# Fitting a nanobody to holo-[acyl-carrier-protein] synthase

This site on bacterial holo-[acyl-carrier-protein] synthase poses a mixed chemical problem. Charged helices lie beside strands bearing greasy side chains and backbone groups that can hydrogen-bond, and a nanobody must accommodate them all. Every structure and outcome here is computed, and nothing about binding has been measured.

Target sequence: MIVGIGVDIAETIRFENLYARFGDRIARRLLTDYEISEFNKRNRPAAYLATRFAAKEAAAKALGTGFGTEVGYKSIEIGNDHSGKPILCFFKRAAILAEKKQVSNVLVSISDEKHYVVAMVVLES

Starting nanobody: QVKLQESGGGLVQPGGSLRLSCASSVPFLNIYRTGWYRQAPGKQRELVAGITNDGSTKYADSVKGRFTISRDDAKNTVFLQMNSLTTEDTAVYYCNARVFRGGLGYEYWGQGTQVTVSS

Numbering runs sequentially along each chain, without an antibody scheme. Every swap is in the binder, and each candidate is compared with the working design, the best so far.

## Candidate 1

Q: What does Y32→F in CDR1 do?

A: Predicted binding is essentially unchanged, so the starting design stays. With or without its hydroxyl, the ring only grazes the target near E77 and N80.

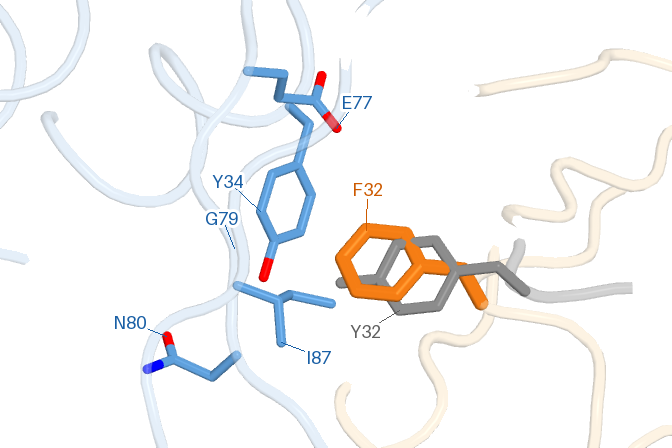
Y32→F near target E77, N80 and I87, with the old side chain gray, the new one orange and target residues blue. In every panel, a dashed line is a polar contact in that particular model; only those that persist from model to model count as bonds in the text.

## Candidate 2

Q: How does F100→Q in CDR3 fare?

A: Predicted affinity rises, making this the working design. Both side chains rest against target C89, so the contacts leave the gain unexplained, though an aromatic ring seems unnecessary here.

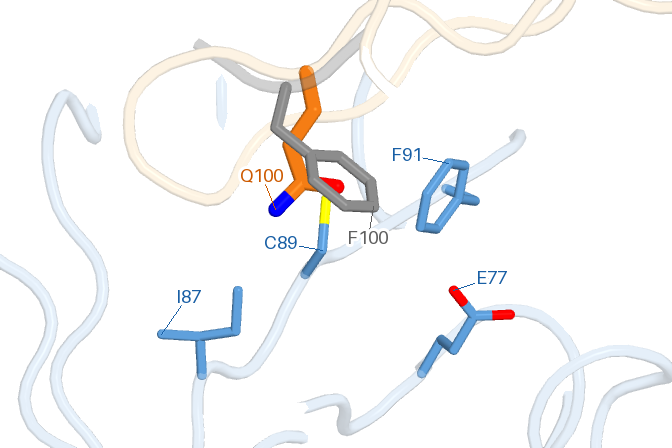
F100→Q beside target C89 and F91.

## Candidate 3

Q: What follows from R98→Q, Q100→L, G102→A and L104→V, all in CDR3?

A: Predicted binding is about the same, and the swaps are dropped. Binder position 98 loses its salt bridge to target E77, and 102 loses backbone hydrogen bonds to target N105 and V106. New packing, including binder L100 against target F91, may compensate.

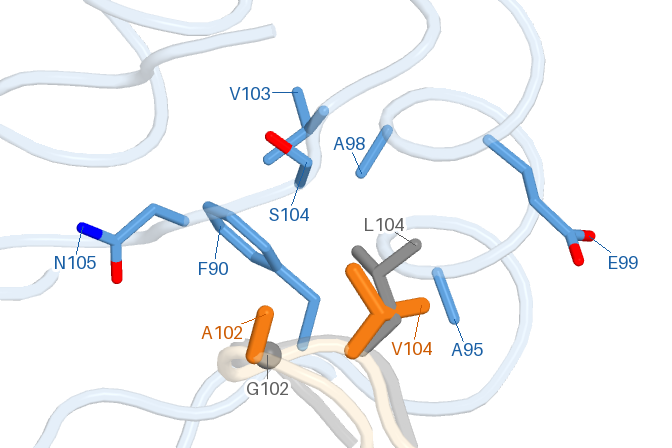
L104→V and G102→A near target A95, E99 and S104.

## Candidate 4

Q: How do T52→I in CDR2 and G105→L and E107→Y in CDR3 compare?

A: The candidate is far inferior by the score and is discarded. No reliable binding arrangement emerges. Of the replaced residues, only G105 had a steady contact, a backbone hydrogen bond to target F90. That makes it a suspect, though the swaps are not separated.

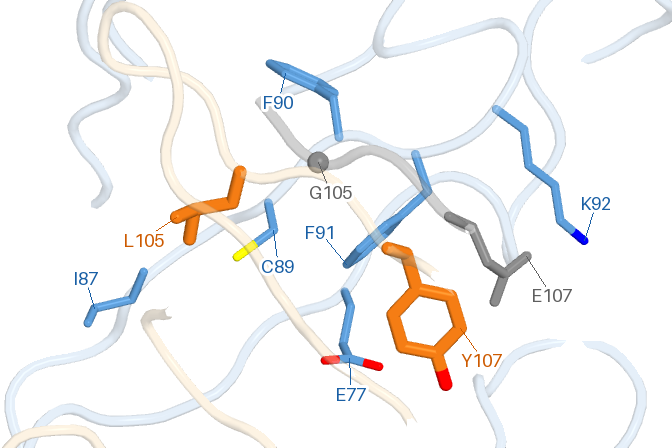
G105→L and E107→Y near target F90, F91 and K92.

## Candidate 5

Q: What happens with Y32→F, T52→Y, D54→G and E107→D, spread over all three loops?

A: They are predicted to stabilize the complex, and all enter the working design. Binder F32 now nestles against target E77, G79, I87, C89 and F91. Where T52 made no lasting contact, Y52 meets target Y34 and G79 and hydrogen-bonds to E77. Binder G54 and D107 only skim the surface.

The rings plausibly cover exposed hydrophobic surface. Since Y32→F alone was neutral, its new packing appears to depend on the accompanying changes.

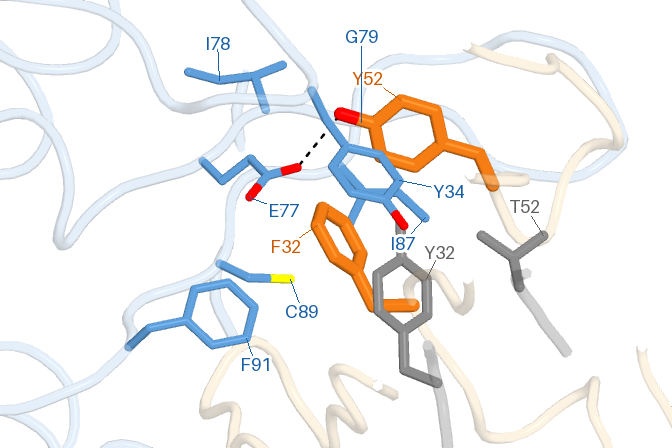
Y32→F and T52→Y against target Y34, E77, I87 and F91.

## Candidate 6

Q: What is the effect of G105→V in CDR3?

A: Predicted affinity falls sharply, and glycine stays. The model cannot place this binder with confidence. Glycine brought the backbone close enough to bond with target F90, and branched valine probably crowds that approach or distorts the loop.

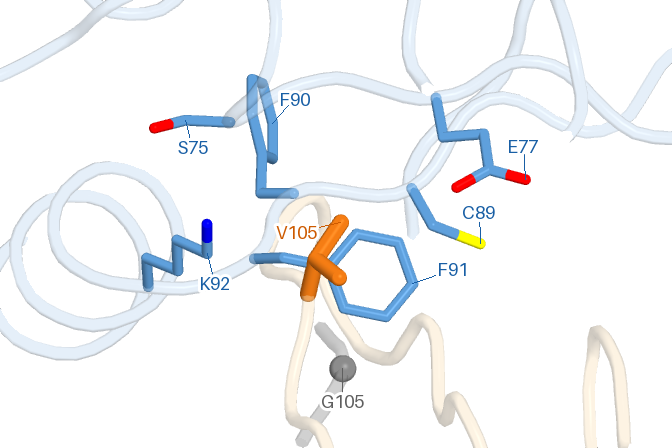
G105→V laid onto the earlier design's pose, near target F90 and F91.

## Candidate 7

Q: What about I51→Y and N53→H in CDR2, with G102→Y and G103→T in CDR3?

A: Predicted binding is greatly reduced, so none is kept. No convincing complex forms. The glycines had made backbone bonds to target N105, V106 and F90, which larger residues might disturb, but the CDR2 swaps could also be responsible.

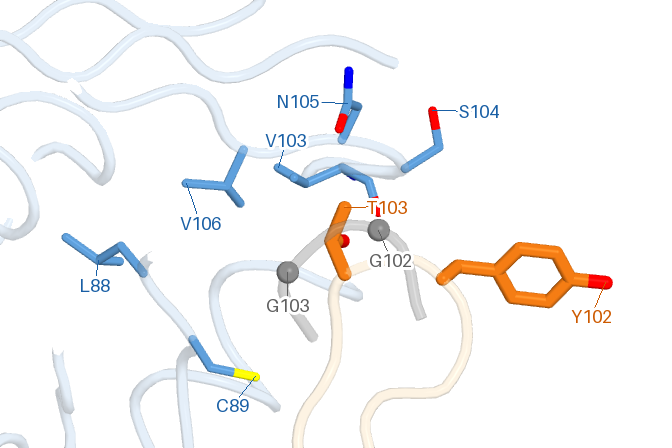
G103→T and G102→Y near target V103, N105 and V106.

## Candidate 8

Q: How do N53→G in CDR2 and R98→A and G103→P in CDR3 fare?

A: Predicted affinity rises sharply, giving a new working design. Binder P103 preserves the backbone bond to target F90 and adds packing along target V103 through V106. Proline may both fill this surface and stiffen the loop, although no swap is tested alone.

The gain comes despite losses. Binder A98 still touches target F91 but has no salt bridge to E77, and binder G102 gives up its backbone bonds. Binder G53 makes no steady contact.

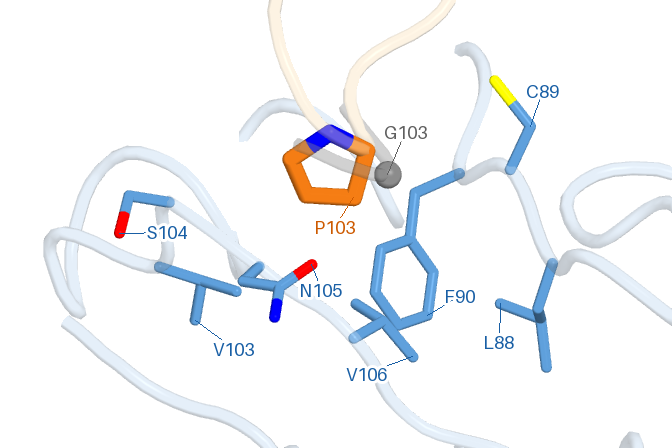
G103→P beside target F90 and V103 through V106.

## Candidate 9

Q: What results from G35→M, Y52→R, G54→R and D107→S, across the three loops?

A: They are predicted to destabilize the complex greatly and are set aside. Binder R52 bonds to the backbone of target N80 instead of to E77, while binder F32 loses its packing on target E77, I87 and C89. Binder S107 also loses touch with target F91. New contact between binder M35 and target Y34 apparently cannot offset this.

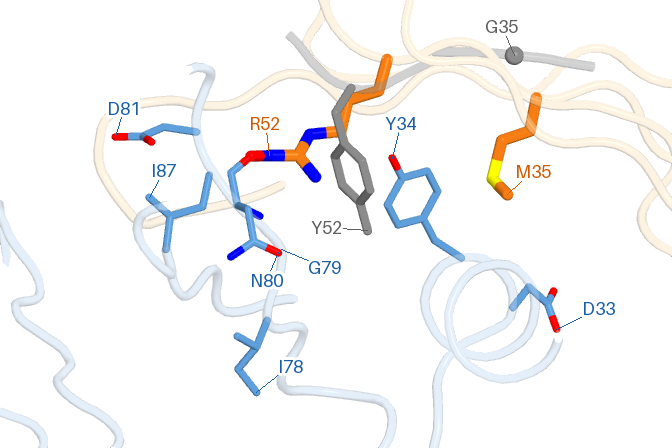
Y52→R and G35→M near target Y34, G79 and N80.

## Candidate 10

Q: What does G105→S in CDR3 do?

A: Predicted binding is reduced, so glycine remains. Serine keeps the backbone bond to target F90 and touches F91, but binder D107 loses its own contact with that ring. Alongside the larger penalty for valine, this suggests that even a small side chain fits poorly here.

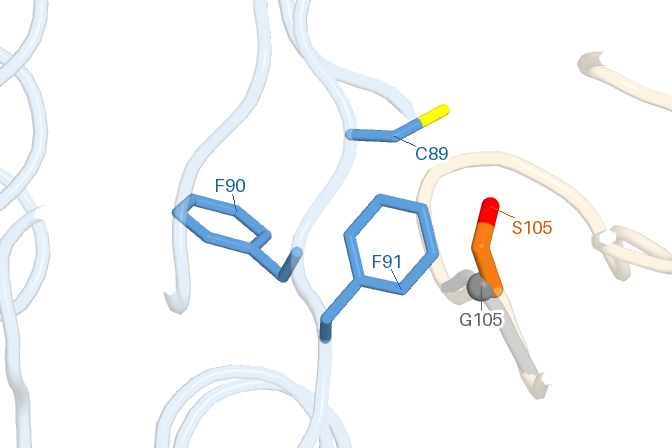
G105→S beside target F90 and F91.

## Candidate 11

Q: How does T34→A in CDR1 compare?

A: Predicted binding is effectively unchanged, and threonine is retained. The backbone hydrogen bond to target Y34 passes from binder position 34 to G35, suggesting that the threonine side chain contributes little.

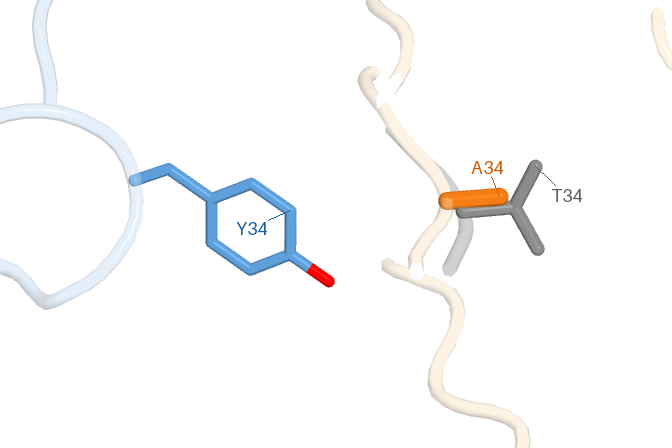
Binder T34→A beside target Y34.

## Candidate 12

Q: What follows from R33→Y and T34→R in CDR1, with L104→Y in CDR3?

A: The candidate is far inferior by the score and goes no further. Its placement on the target is uncertain. Binder R33 had formed a salt bridge with target E77, and L104 had lain against target A95 and E99. Lost charge pairing or added bulk could each contribute.

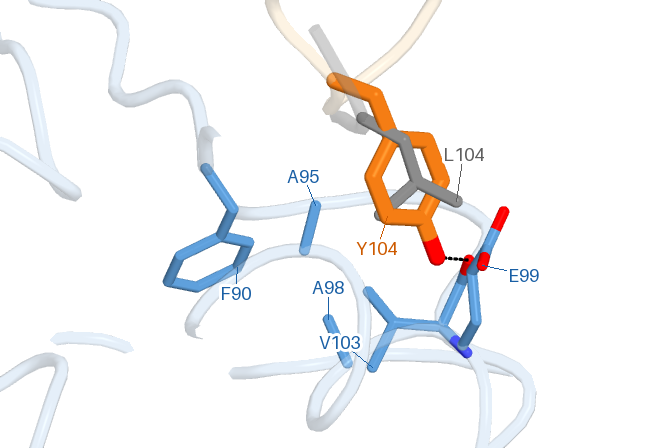
L104→Y near target F90, A95 and E99.

## Candidate 13

Q: What happens with P103→A, L104→A and D107→G in CDR3?

A: Predicted affinity holds about level, and the working design stands. Binder A103 keeps the backbone bond to target F90, and A104 still reaches target A95 and E99. Binder G107 loses contact with target F91. Small residues seem tolerated here, so proline is not indispensable.

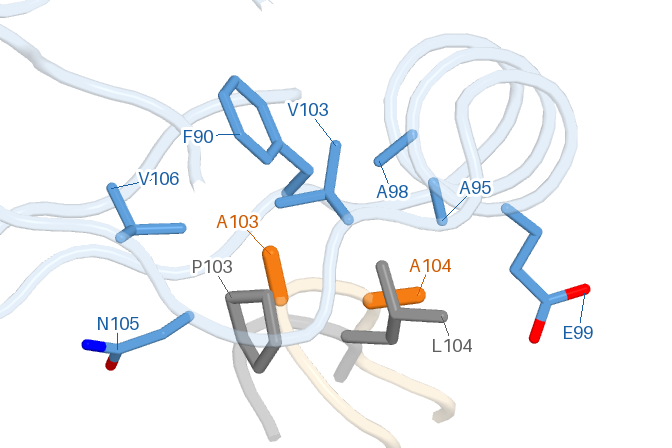
P103→A and L104→A near target F90, A95 and V103.

## Candidate 14

Q: How do K58→Q and Y59→F in CDR2 fare with R101→Y and P103→L in CDR3?

A: Predicted affinity falls steeply, and the swaps are rejected. Binder L103 packs along the same target stretch as proline but lacks the backbone bond to F90. Salt bridges from binder 58 to target E38 and from binder 101 to target E99 also vanish, so the cause is ambiguous.

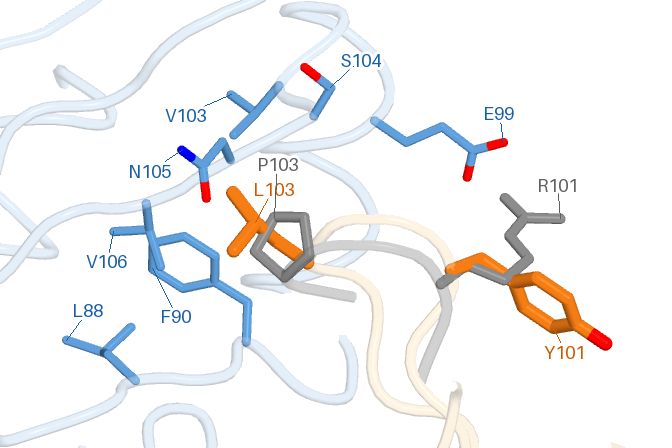
P103→L and R101→Y near target F90, E99 and V106.

## Candidate 15

Q: What do F32→L, G35→E, Y59→W and L104→I do across the three loops?

A: They are predicted to destabilize the complex severely, and none carries forward. Binder L32 retains only target F91 from the patch that phenylalanine covered, and binder E35 brings negative charge near target D33. Both are plausible costs. Binder W59 finds no steady partner, while I104 keeps leucine's contacts.

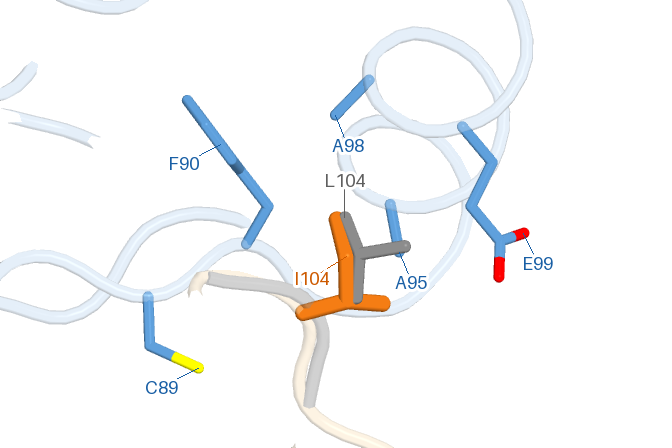
L104→I among target F90, A95 and E99.

## Candidate 16

Q: What is the effect of F32→G and R33→S in CDR1, with I51→P in CDR2?

A: Predicted binding is much reduced, leaving the working design in place. No dependable docking emerges. The swaps remove the ring covering target I87, C89 and F91 and the arginine paired with target E77. Proline might additionally distort the binder's own strand.

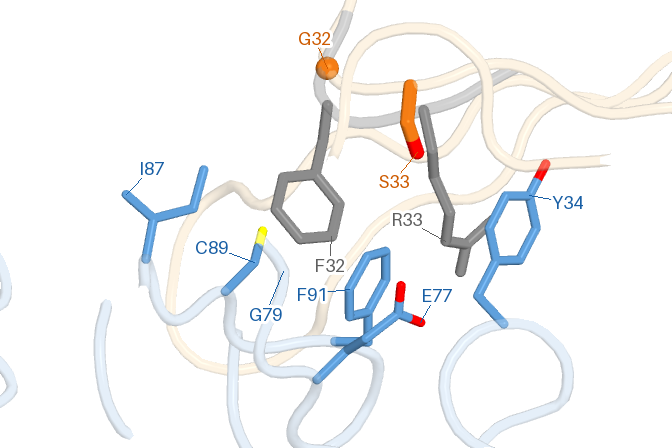
F32→G and R33→S laid onto the earlier design's pose, near target E77, I87 and F91.

## Candidate 17

Q: How does K58→G in CDR2 fare?

A: Predicted binding is improved, and this becomes the working design. Lysine formed a salt bridge with target E38 but also sat near the like-charged K41. Glycine removes both interactions, while binder R33 gains packing on target F91 and binder Y37 on target Y34. Relief of repulsion or crowding may let the surfaces settle together.

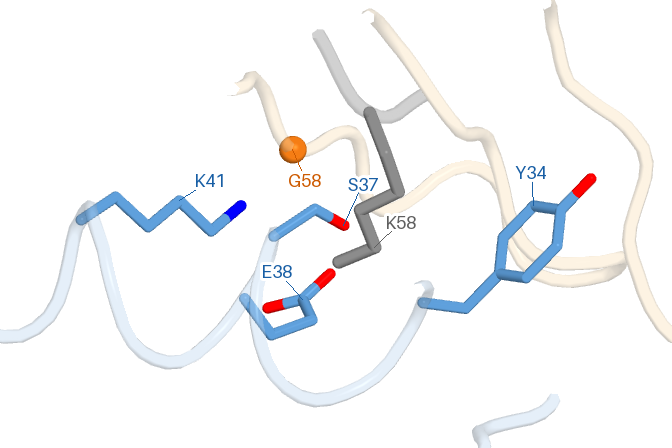
K58→G near target S37, E38 and K41.

## Candidate 18

Q: What results from G35→T in CDR1, with Y52→F and G54→N in CDR2?

A: Predicted affinity falls heavily, and the swaps are not adopted. Binder F52 lacks the hydroxyl that bonded to target E77, and T35 loses the backbone bond to target Y34. Binder Y37 and L47 also lose their packing on that ring. These losses probably outweigh the new packing of binder N54 on target N80 and D81.

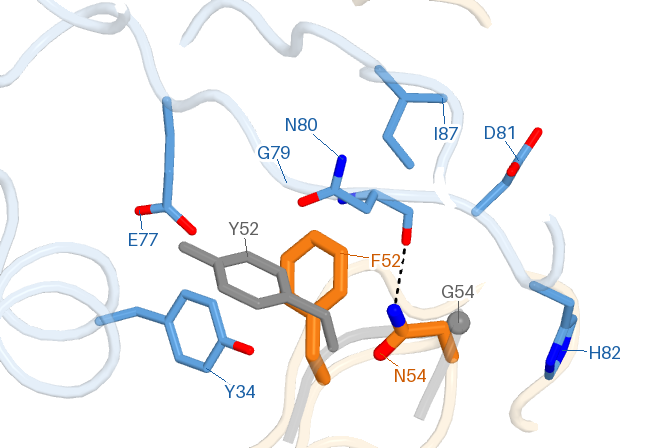
Y52→F and G54→N near target E77, N80 and D81.

## What this target wants

The best design is candidate 17, far superior to the start by the score and with a confidently predicted interface. It carries Y32→F, T52→Y, N53→G, D54→G, K58→G, R98→A, F100→Q, G103→P and E107→D.

Final sequence: QVKLQESGGGLVQPGGSLRLSCASSVPFLNIFRTGWYRQAPGKQRELVAGIYGGGSTGYADSVKGRFTISRDDAKNTVFLQMNSLTTEDTAVYYCNAAVQRGPLGYDYWGQGTQVTVSS

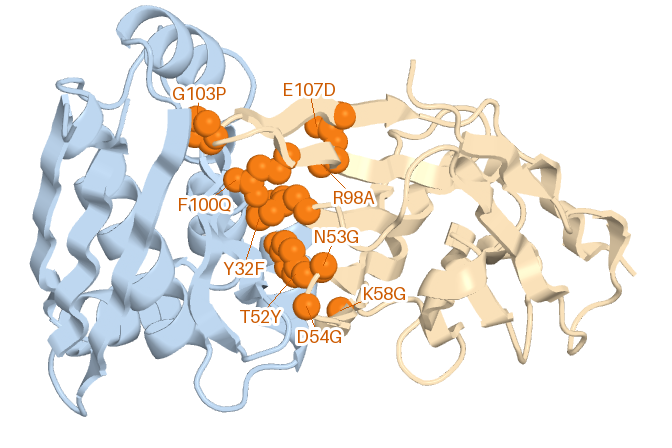
The final complex, with the target pale blue, the binder pale orange and side chains that differ from the start as orange spheres.

The predictions favor a CDR3 whose backbone bonds to target F90 through positions 103 and 105. That means glycine at 105, proline or alanine at 103, and a modest hydrophobic residue at 104 facing target A95 and E99. Glutamine is preferred to phenylalanine at 100, and 98 needs no charge.

Elsewhere, they favor binder F32 over target I87, C89 and F91, with binder R33 and Y52 supplying a positive charge and a hydroxyl to target E77. Binder G35, Y37 and L47 gather around target Y34. These preferences are less certain because they rest on combined swaps and modelled contacts.

The predictions argue against a side chain at binder 105, lysine at 58 beside target K41 and, more tentatively, bulk or negative charge at 35 near target D33. At this site, room for close backbone contact appears to matter more than keeping every salt bridge.